# Stepwise mutation of a nanobody against a DUF7674 domain-containing protein

The target is a DUF7674 domain-containing protein from the PVC group of bacteria.

Target sequence: MSAWRREALKRLPECKRTIEEVDNPMALWTELLGKCEEAYTTSKEDMIRRFYEFAWWCWKSQSDDVRTAVACAFYEHLPRNPKMRRDLPRRFGRETFEELREVFCYLLSLQEAAEFDREYLEAEREFVRRTWRRAD

Starting nanobody, numbered sequentially: QVQLQESGGGLVQAGGSLRLSCAASGTTEFIRGMGWYRQAPGKEREFVATILSGGGTDYADSVKGRFTISRDNAKNTVYLQMNSLKPEDTAVYYCAVQLKFGGGTLYWGQGTQVTVSS

Backbone model:
Amino acid sequence: MSAWRREALKRLPECKRTIEEVDNPMALWTELLGKCEEAYTTSKEDMIRRFYEFAWWCWKSQSDDVRTAVACAFYEHLPRNPKMRRDLPRRFGRETFEELREVFCYLLSLQEAAEFDREYLEAEREFVRRTWRRAD
Amino acid sequence: QVQLQESGGGLVQAGGSLRLSCAASGTTEFIRGMGWYRQAPGKEREFVATILSGGGTDYADSVKGRFTISRDNAKNTVYLQMNSLKPEDTAVYYCAVQLKFGGGTLYWGQGTQVTVSS
Repeated sequence: MSAWRREALKRLPECKRTIEEVDNPMALWTELLGKCEEAYTTSKEDMIRRFYEFAWWCWKSQSDDVRTAVACAFYEHLPRNPKMRRDLPRRFGRETFEELREVFCYLLSLQEAAEFDREYLEAEREFVRRTWRRAD
Repeated sequence: QVQLQESGGGLVQAGGSLRLSCAASGTTEFIRGMGWYRQAPGKEREFVATILSGGGTDYADSVKGRFTISRDNAKNTVYLQMNSLKPEDTAVYYCAVQLKFGGGTLYWGQGTQVTVSS
């Protein structure tokens, strides 16, 4: 069993059938994007977290196929889903965004990319400004 | 997937000191920050202190200058040094962790009792 399949089954047991049926990392992430969008629609916070944790594991992979799959079939599509786009600053923060910026913007026009970049940094600053527990 | 273990609570006289510890285990590579809350009987849980993975710290006004939060990065352990303790500091102290990708959600320890007698 491939390392990416083992890791997917461990982190996303709810997607077991999908994970077992796909033949390669690109097919995996093509299906998992849809599952992640469903998780947003049904407000499954823990599952959303685990999608992003698995995506990050794939992005840091030594395997070019695994890294290319998560970039092309997952990360590149996130800014075009309005609900997910608004949520990214809370999930990724500044450092991770800087590493993924070019991938997030790959499918965007120059104008769209500039707007997304500005929106992201403003929202991320607001999150940091609140301090992580000041709402008590 | 992250588990927190608090220790160091106990009974101490006013003016005394205690040091609380919180060790994180499990999938600790995603820890974005750790901190402490406390809850006195009949009151709401309140923020005490936090330390972020980049080293930034923050404190509640009621403990500034008396409490110090620190971290041992190698052990995924945070400490709360509590000096000049007052009866008002009596509470159950909870460790909390914020995970990367978790959208601000906190995961809680089981708590450790601190009792400050006059």

All structures and binding outcomes in this note are computed predictions; nothing here has been measured.

## 1. F101I + G102D

Both mutations fall in CDR3 of the starting nanobody, which serves as the baseline. Binder F101 packs against Y52, E53, W56 and F92 of the target and makes backbone hydrogen bonds with target R91. Its neighbor G102 only grazes target R49 and R91. If F101I + G102D is tested, it is predicted to come out behind the baseline, which stays as it was. The model finds no settled placement for the variant, so its new contacts cannot be read. A likely factor is the loss of an aromatic ring among aromatic target residues, though the pair does not separate this from the added aspartate.

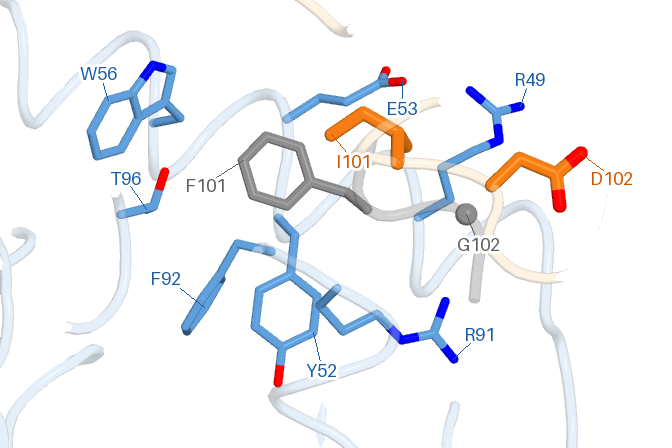
Close-up of F101I + G102D, with the old side chains gray, the new ones orange and target residues including Y52, W56, R91 and F92 blue. Each close-up shows one of several predicted models, with close polar atoms joined by dashes; only those that persist from model to model count as bonds in the text.

## 2. G104Q + L106W

These mutations lie further along CDR3. Binder G104 lightly touches target R90 and F127, while binder L106 packs against target W132. Here G104Q + L106W is examined against the same baseline. Binding to the target is predicted to be diminished by it, and the starting nanobody is retained. The variant again has no reliable modelled pose. Both new side chains are much larger than the ones they replace, so crowding is a plausible cause, but the two contributions cannot be told apart.

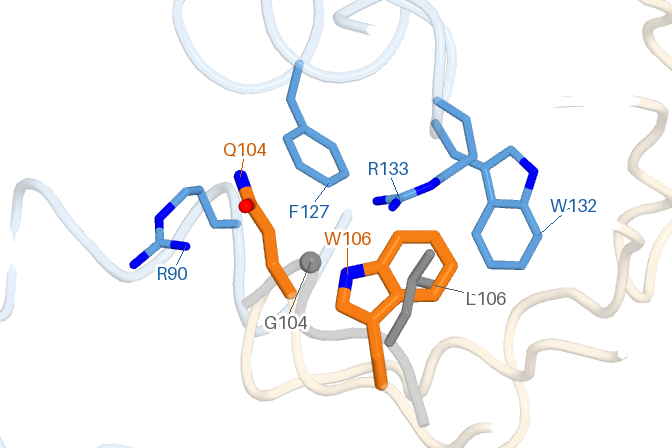
Close-up of G104Q + L106W laid onto the earlier design's pose, with target R90, F127, W132 and R133.

## 3. K100R + G103Y

Binder K100, in CDR3, makes only slight contact with target E53, W56, R91 and T96. Binder G103 contributes a backbone hydrogen bond to target R90. K100R + G103Y is predicted to be a loss for binding, so the baseline does not change. No dependable pose emerges for the variant. Arginine keeps the positive charge of lysine, so the bulky tyrosine in place of glycine may be the greater disturbance, although this pair cannot prove it.

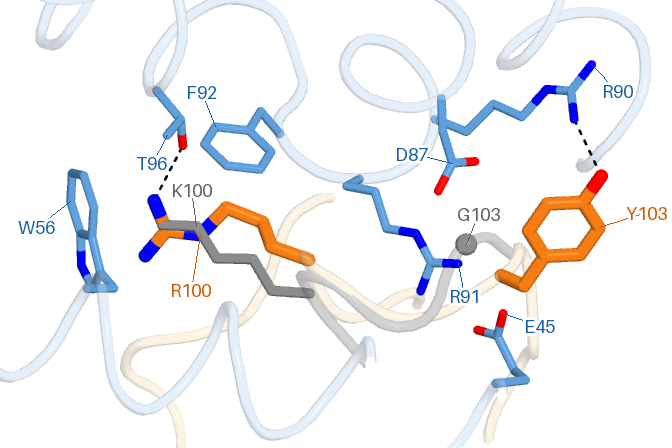
Close-up of K100R + G103Y, with target residues including E45, W56, R90, R91 and T96.

## 4. F101L

This step changes binder F101 alone. In the baseline its ring packs against target Y52, E53, W56 and F92, and its backbone hydrogen-bonds with target R91. For variant F101L, predicted target affinity versus the baseline is lower, and F101 is kept. The model cannot place the variant with any certainty. Since leucine is also hydrophobic, the result suggests that greasiness alone is not enough here and that the aromatic ring itself matters.

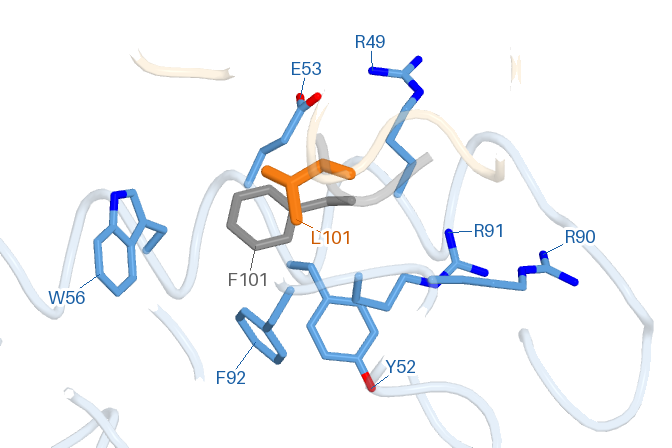
Close-up of F101L, with target R49, Y52, E53, W56, R90, R91 and F92.

## 5. F101Y + G103S

Tyrosine keeps the aromatic ring at binder position 101, which sits against target Y52, E53, W56 and F92, and adds a hydroxyl group. Serine replaces binder G103, whose backbone hydrogen-bonds to target R90. If F101Y + G103S is tested, it is expected to come out behind the baseline, and neither mutation is carried forward. The variant's pose is unresolved. One possible reason is that the polar hydroxyl sits poorly in a largely hydrophobic contact, but the serine may also contribute.

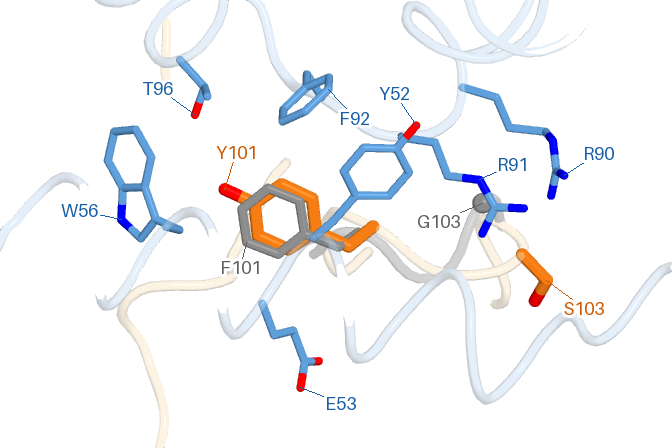
Close-up of F101Y + G103S, with target residues including Y52, W56, R90, R91 and F92.

## 6. K100R + F101D

Arginine again replaces binder K100, which lightly touches target E53, W56, R91 and T96. Beside it, aspartate replaces binder F101, the residue packed among target Y52, E53, W56 and F92. Here K100R + F101D is examined. Binding to the target is predicted to be diminished by it, and the starting nanobody remains the baseline. No trustworthy contacts can be listed for the variant. Aspartate is small, charged and without a ring, so it probably cannot replace the phenylalanine packing, and it would also bring a negative charge near target E53.

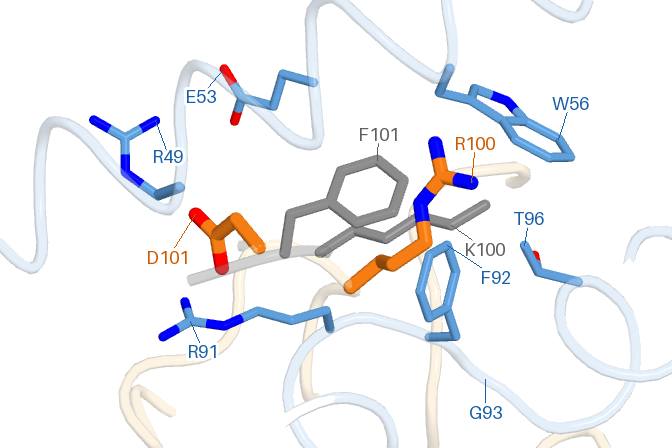
Close-up of K100R + F101D, with target residues including E53, W56, R91, F92 and T96.

## 7. K100L

Now binder K100 is changed alone, from a charged side chain to a hydrophobic one. The lysine makes only slight contact with target E53, W56, R91 and T96. K100L is predicted to be a gain for binding, and the variant becomes the new baseline. L100 packs against target F92 and T96. A hydrophobic side chain probably suits this patch better than a charged one, which gains little from its light contacts.

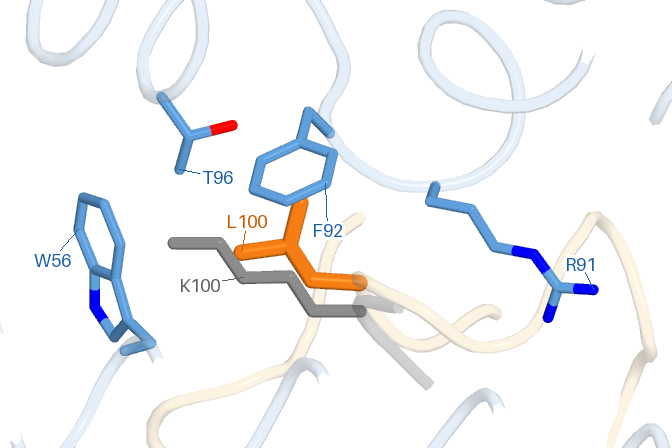
Close-up of K100L, with target W56, R91, F92 and T96.

## 8. G35K + F101I

The baseline now carries L100. Binder G35, in CDR1, brushes target W132. Binder F101 packs against target Y52, E53, W56, R91 and F92 and keeps its backbone hydrogen bonds with R91. For variant G35K + F101I, predicted target affinity versus the baseline is far lower, and the baseline stands. The variant has no settled pose. Isoleucine again removes the ring at position 101, while lysine puts a long, charged side chain where there was none; either could be harmful.

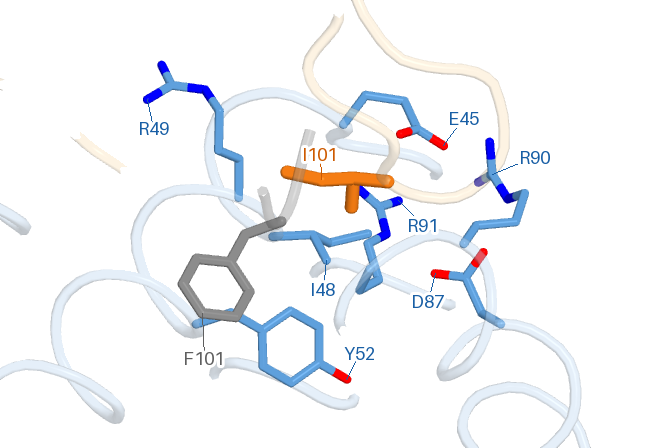
Close-up of F101I from the G35K + F101I variant, laid onto the earlier design's pose, with target residues including Y52, R90 and R91.

## 9. F101K + G103K

Two lysines enter CDR3 together. One replaces binder F101, packed against target Y52, E53, W56, R91 and F92; the other replaces binder G103, whose backbone hydrogen-bonds to target R90. If F101K + G103K is tested, it is predicted to come out far behind the baseline, which is unchanged. Its binding pose is too uncertain to interpret. Two added positive charges close to target R90 and R91 would be expected to repel, and the aromatic packing is lost as well.

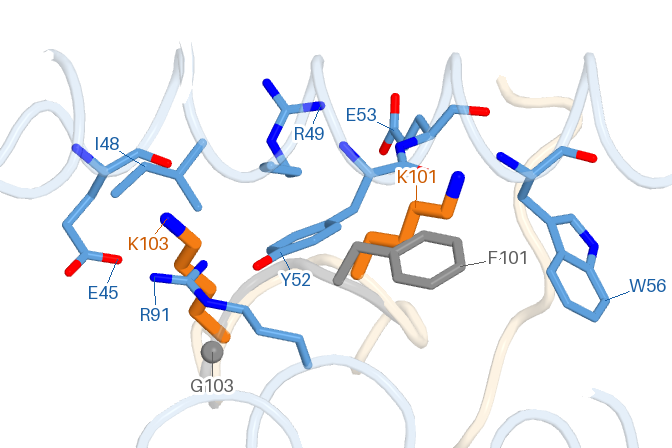
Close-up of F101K + G103K laid onto the earlier design's pose, with target residues including E45, Y52, E53, W56 and R91.

## 10. M34R + T105I

Binder M34, in CDR1, only grazes target W132, and binder T105, in CDR3, has no lasting contact with the target. Here M34R + T105I is examined. Binding to the target is predicted to be enhanced by it, and both mutations are carried forward. Yet the listed contacts hardly move: R34 still only grazes W132, and I105 has no stable partner on the target. The contacts therefore do not explain the gain, nor do they show which mutation is responsible.

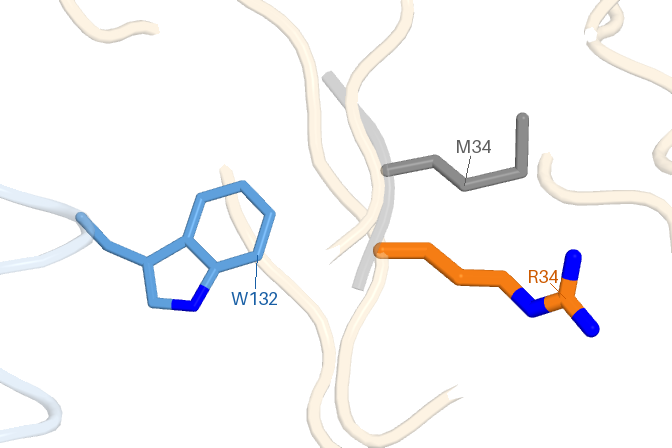
Close-up of M34R from the M34R + T105I variant, with target W132.

## 11. R32N + L106S

In the baseline, which now has L100, R34 and I105, the side chain of binder R32 (CDR1) hydrogen-bonds to the backbone of target P89, R90 and F92. It also packs against G93 and F127 and forms a salt bridge with E124. Binder L106 packs against target T131 and W132. R32N + L106S is predicted to be a loss for binding, and the baseline is kept. N32 merely brushes target G93, and S106 has no steady contact, although I105 now packs against W132. Shorter, uncharged asparagine cannot replace the salt bridge, and serine offers little hydrophobic surface; the pair leaves their shares unknown.

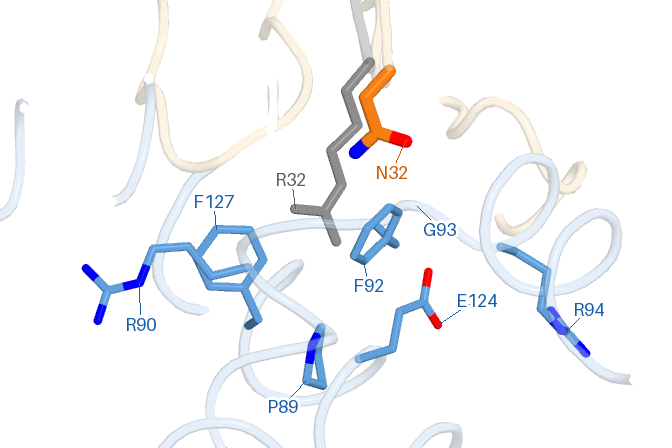
Close-up of R32N from the R32N + L106S variant, with target residues including P89, R90, F92, E124 and F127.

## 12. G33T + G104L

Two glycines are replaced. Binder G33, in CDR1, slightly touches target W132; binder G104, in CDR3, does the same with target R90, F127 and T131. For variant G33T + G104L, predicted target affinity versus the baseline is lower, and both glycines stay. T33 gains a hydrogen bond and packing with target W132, and L104 packs against R90 and F127. In exchange, binder Q98 loses its hydrogen bond and packing with W132, and G103 loses its backbone hydrogen bond to R90. The new side chains may be displacing contacts that were already useful.

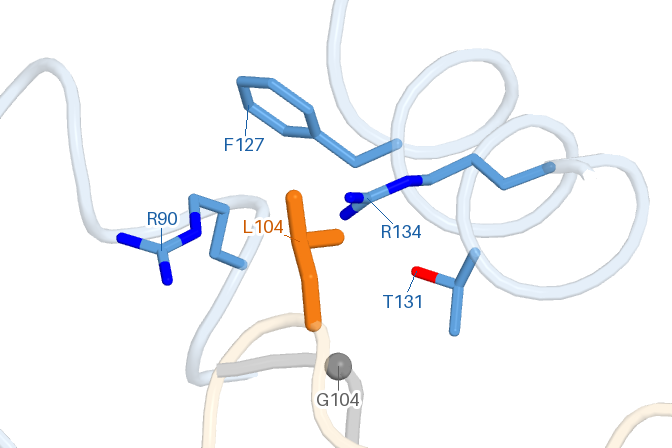
Close-up of G104L from the G33T + G104L variant, with target R90, F127, T131 and R134.

## 13. R34L + G56S

Position 34 is revisited, with leucine replacing the arginine that grazes target W132. In CDR2, serine replaces binder G56, which has no steady contact with the target. If R34L + G56S is tested, it is predicted to come out ahead of the baseline, and L34 and S56 are both kept. L34 still only grazes W132 and S56 finds no stable partner, but binder F30 now packs against target W56. That added aromatic contact may help, though it cannot be assigned to either mutation.

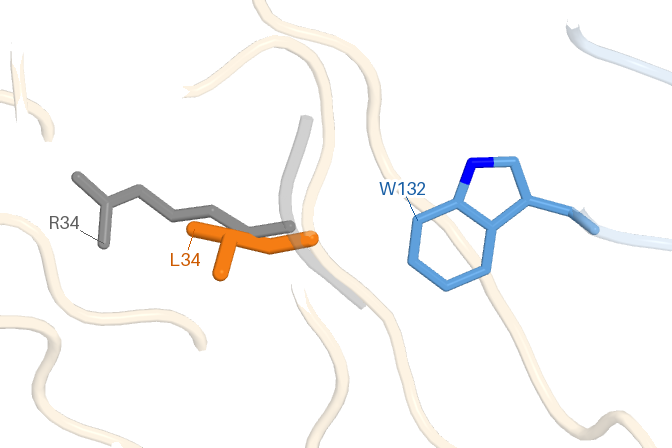
Close-up of R34L from the R34L + G56S variant, with target W132.

## 14. R32K + L106Y

Binder R32 holds the backbone of target P89, R90 and F92 through its side chain, packs against G93 and F127, and pairs with the charge of E124. Binder L106 packs against target T131 and W132. Here R32K + L106Y is examined. Binding to the target is predicted to be strongly diminished by it, so the baseline stays in place. K32 keeps the backbone hydrogen bonds and packs against F92, but its salt bridge with E124 is gone. Y106 has no steady contact, even as I105 moves onto W132. Positive charge alone seems insufficient at position 32, and tyrosine does not replace the leucine packing.

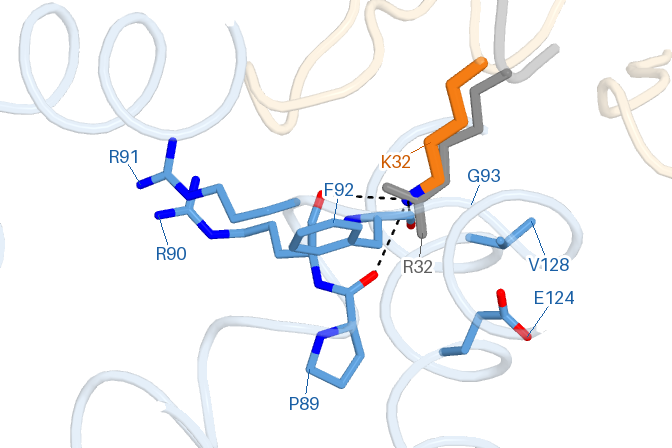
Close-up of R32K from the R32K + L106Y variant, with target residues including P89, R90, F92, E124 and V128.

## 15. F101Y + L106N

Both residues are hydrophobic anchors in CDR3. Binder F101 packs against target Y52, E53, W56, R91 and F92 and hydrogen-bonds with R91 through its backbone; binder L106 packs against target T131 and W132. F101Y + L106N is predicted to be a large loss for binding, and neither mutation is retained. The model gives no clear pose. Each mutation adds polarity to a mainly hydrophobic contact, which may explain the drop, but the pair does not divide the blame.

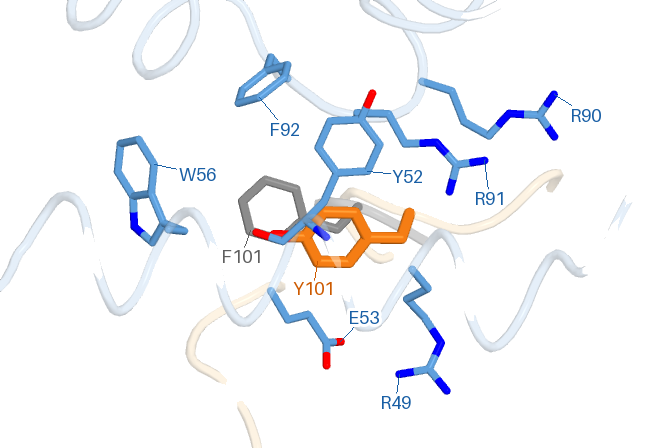
Close-up of F101Y from the F101Y + L106N variant, with target residues including Y52, E53, W56, R91 and F92.

## 16. G54S + G103S

Binder G54, in CDR2, lightly touches target E95. Binder G103, in CDR3, gives a backbone hydrogen bond to target R90. For variant G54S + G103S, predicted target affinity versus the baseline is higher, and both serines join the new baseline. S54 still only touches E95. The backbone of S103 now hydrogen-bonds to target E45 instead of R90, and the backbone of G102 gains a hydrogen bond to R91, while F30 no longer packs against W56. The extra backbone hydrogen bond may outweigh that lost packing.

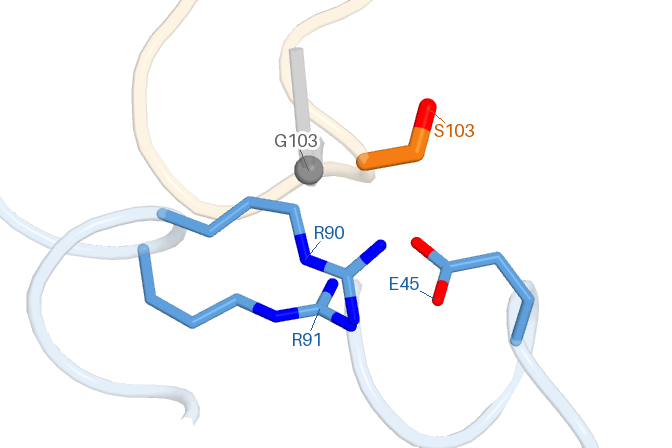
Close-up of G103S from the G54S + G103S variant, with target E45, R90 and R91.

## 17. L34M + G102S

Methionine returns to binder position 34, where leucine grazes target W132. Serine replaces binder G102, whose backbone hydrogen-bonds to target R91. If L34M + G102S is tested, it is predicted to come out behind the baseline, which keeps L34 and G102. M34 still only grazes W132, and the backbone of S102 retains its hydrogen bond to R91. The contacts do not account for the loss.

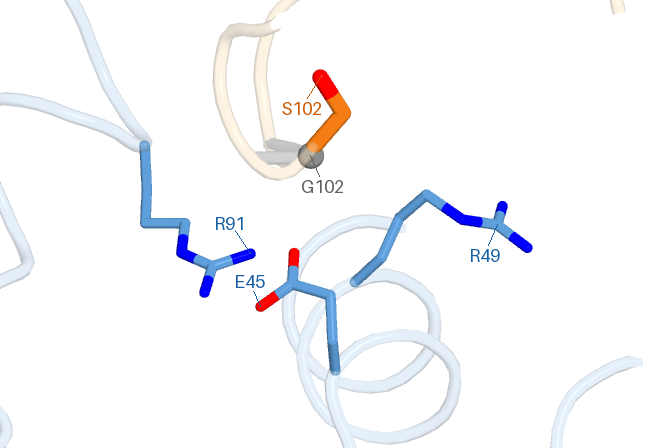
Close-up of G102S from the L34M + G102S variant, with target E45, R49 and R91.

## 18. L100G + F101W

Binder L100 packs against target F92 and T96. Next to it, F101 packs against target Y52, E53, W56 and F92 and makes backbone hydrogen bonds with R91. Here L100G + F101W is examined. Binding to the target is predicted to be greatly diminished by it, and the baseline is unchanged. G100 only brushes R90, R91, F92 and G93, and W101 packs against W56 alone. F30 and Q98 pick up some packing, but the backbone hydrogen bonds from G102 to R91 and from S103 to E45 disappear. Tryptophan is aromatic but larger, and it may not fit the space that phenylalanine fills.

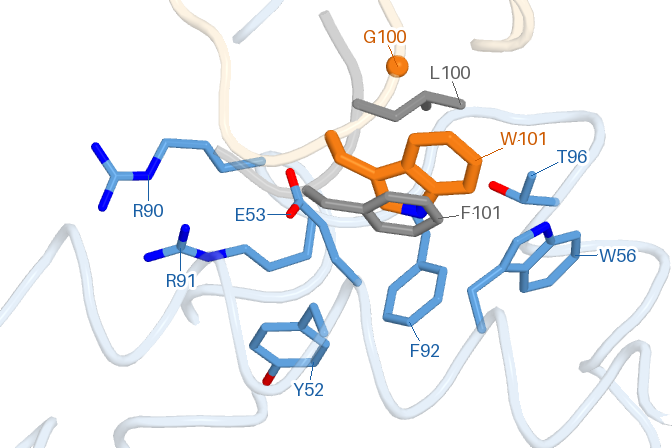
Close-up of L100G + F101W, with target residues including Y52, E53, W56, R91, F92 and T96.

## Overall best design

The overall best is the baseline set at step 16. It carries M34L, G54S, G56S, K100L, G103S and T105I relative to the start, and is predicted to bind far better than the starting nanobody.

Final nanobody: QVQLQESGGGLVQAGGSLRLSCAASGTTEFIRGLGWYRQAPGKEREFVATILSSGSTDYADSVKGRFTISRDNAKNTVYLQMNSLKPEDTAVYYCAVQLLFGSGILYWGQGTQVTVSS

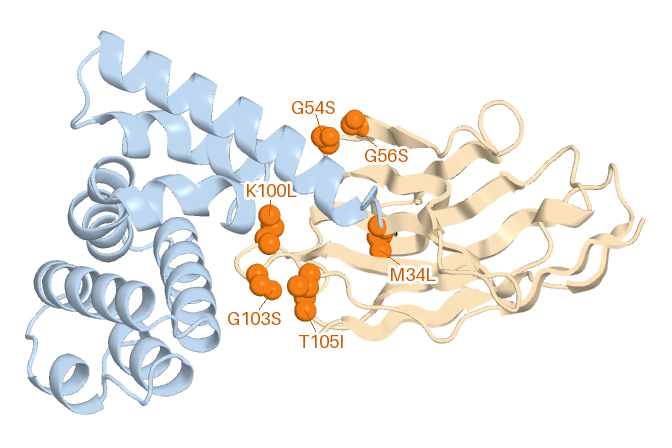
The whole final complex, with the target pale blue, the binder pale orange and the side chains that differ from the start shown as orange spheres.

## What this target wants from a binder

The predictions favor a hydrophobic CDR3 anchored by phenylalanine at position 101, among target Y52, E53, W56 and F92. Leucine alone is predicted to be worse there, and every pair that replaces F101 with isoleucine, tyrosine, tryptophan, aspartate or lysine also loses. Position 100 favors leucine, facing target F92 and T96; this is the only gain that comes from a single mutation.

Leucine at position 106 is best kept against target T131 and W132. Tryptophan, tyrosine, serine and asparagine all appear in losing pairs, though none is tested alone. Arginine at position 32 looks valuable for its reach to the target backbone and its charge pairing with E124. Both replacements, asparagine and lysine, lose, but always alongside a change at L106.

Smaller residues need more caution. Serine at position 103 belongs to a winning pair with G54S and to a losing pair with F101Y, so its value depends on context or on its partner; tyrosine and lysine there appear only in losing pairs. Glycine is the safer choice at positions 33, 35, 102 and 104, since every pair that replaces one of them loses. The gains that involve positions 34, 56 and 105 are not explained by direct contacts and should not be read as rules.

In general, the predictions advise against placing charge or extra polarity in the pocket around F101, adding positive charge near target R90 and R91, or giving up the arginine that faces E124. One feature of the final design remains open to improvement: binder E44 lies close to target D136, and their like charges would be expected to repel.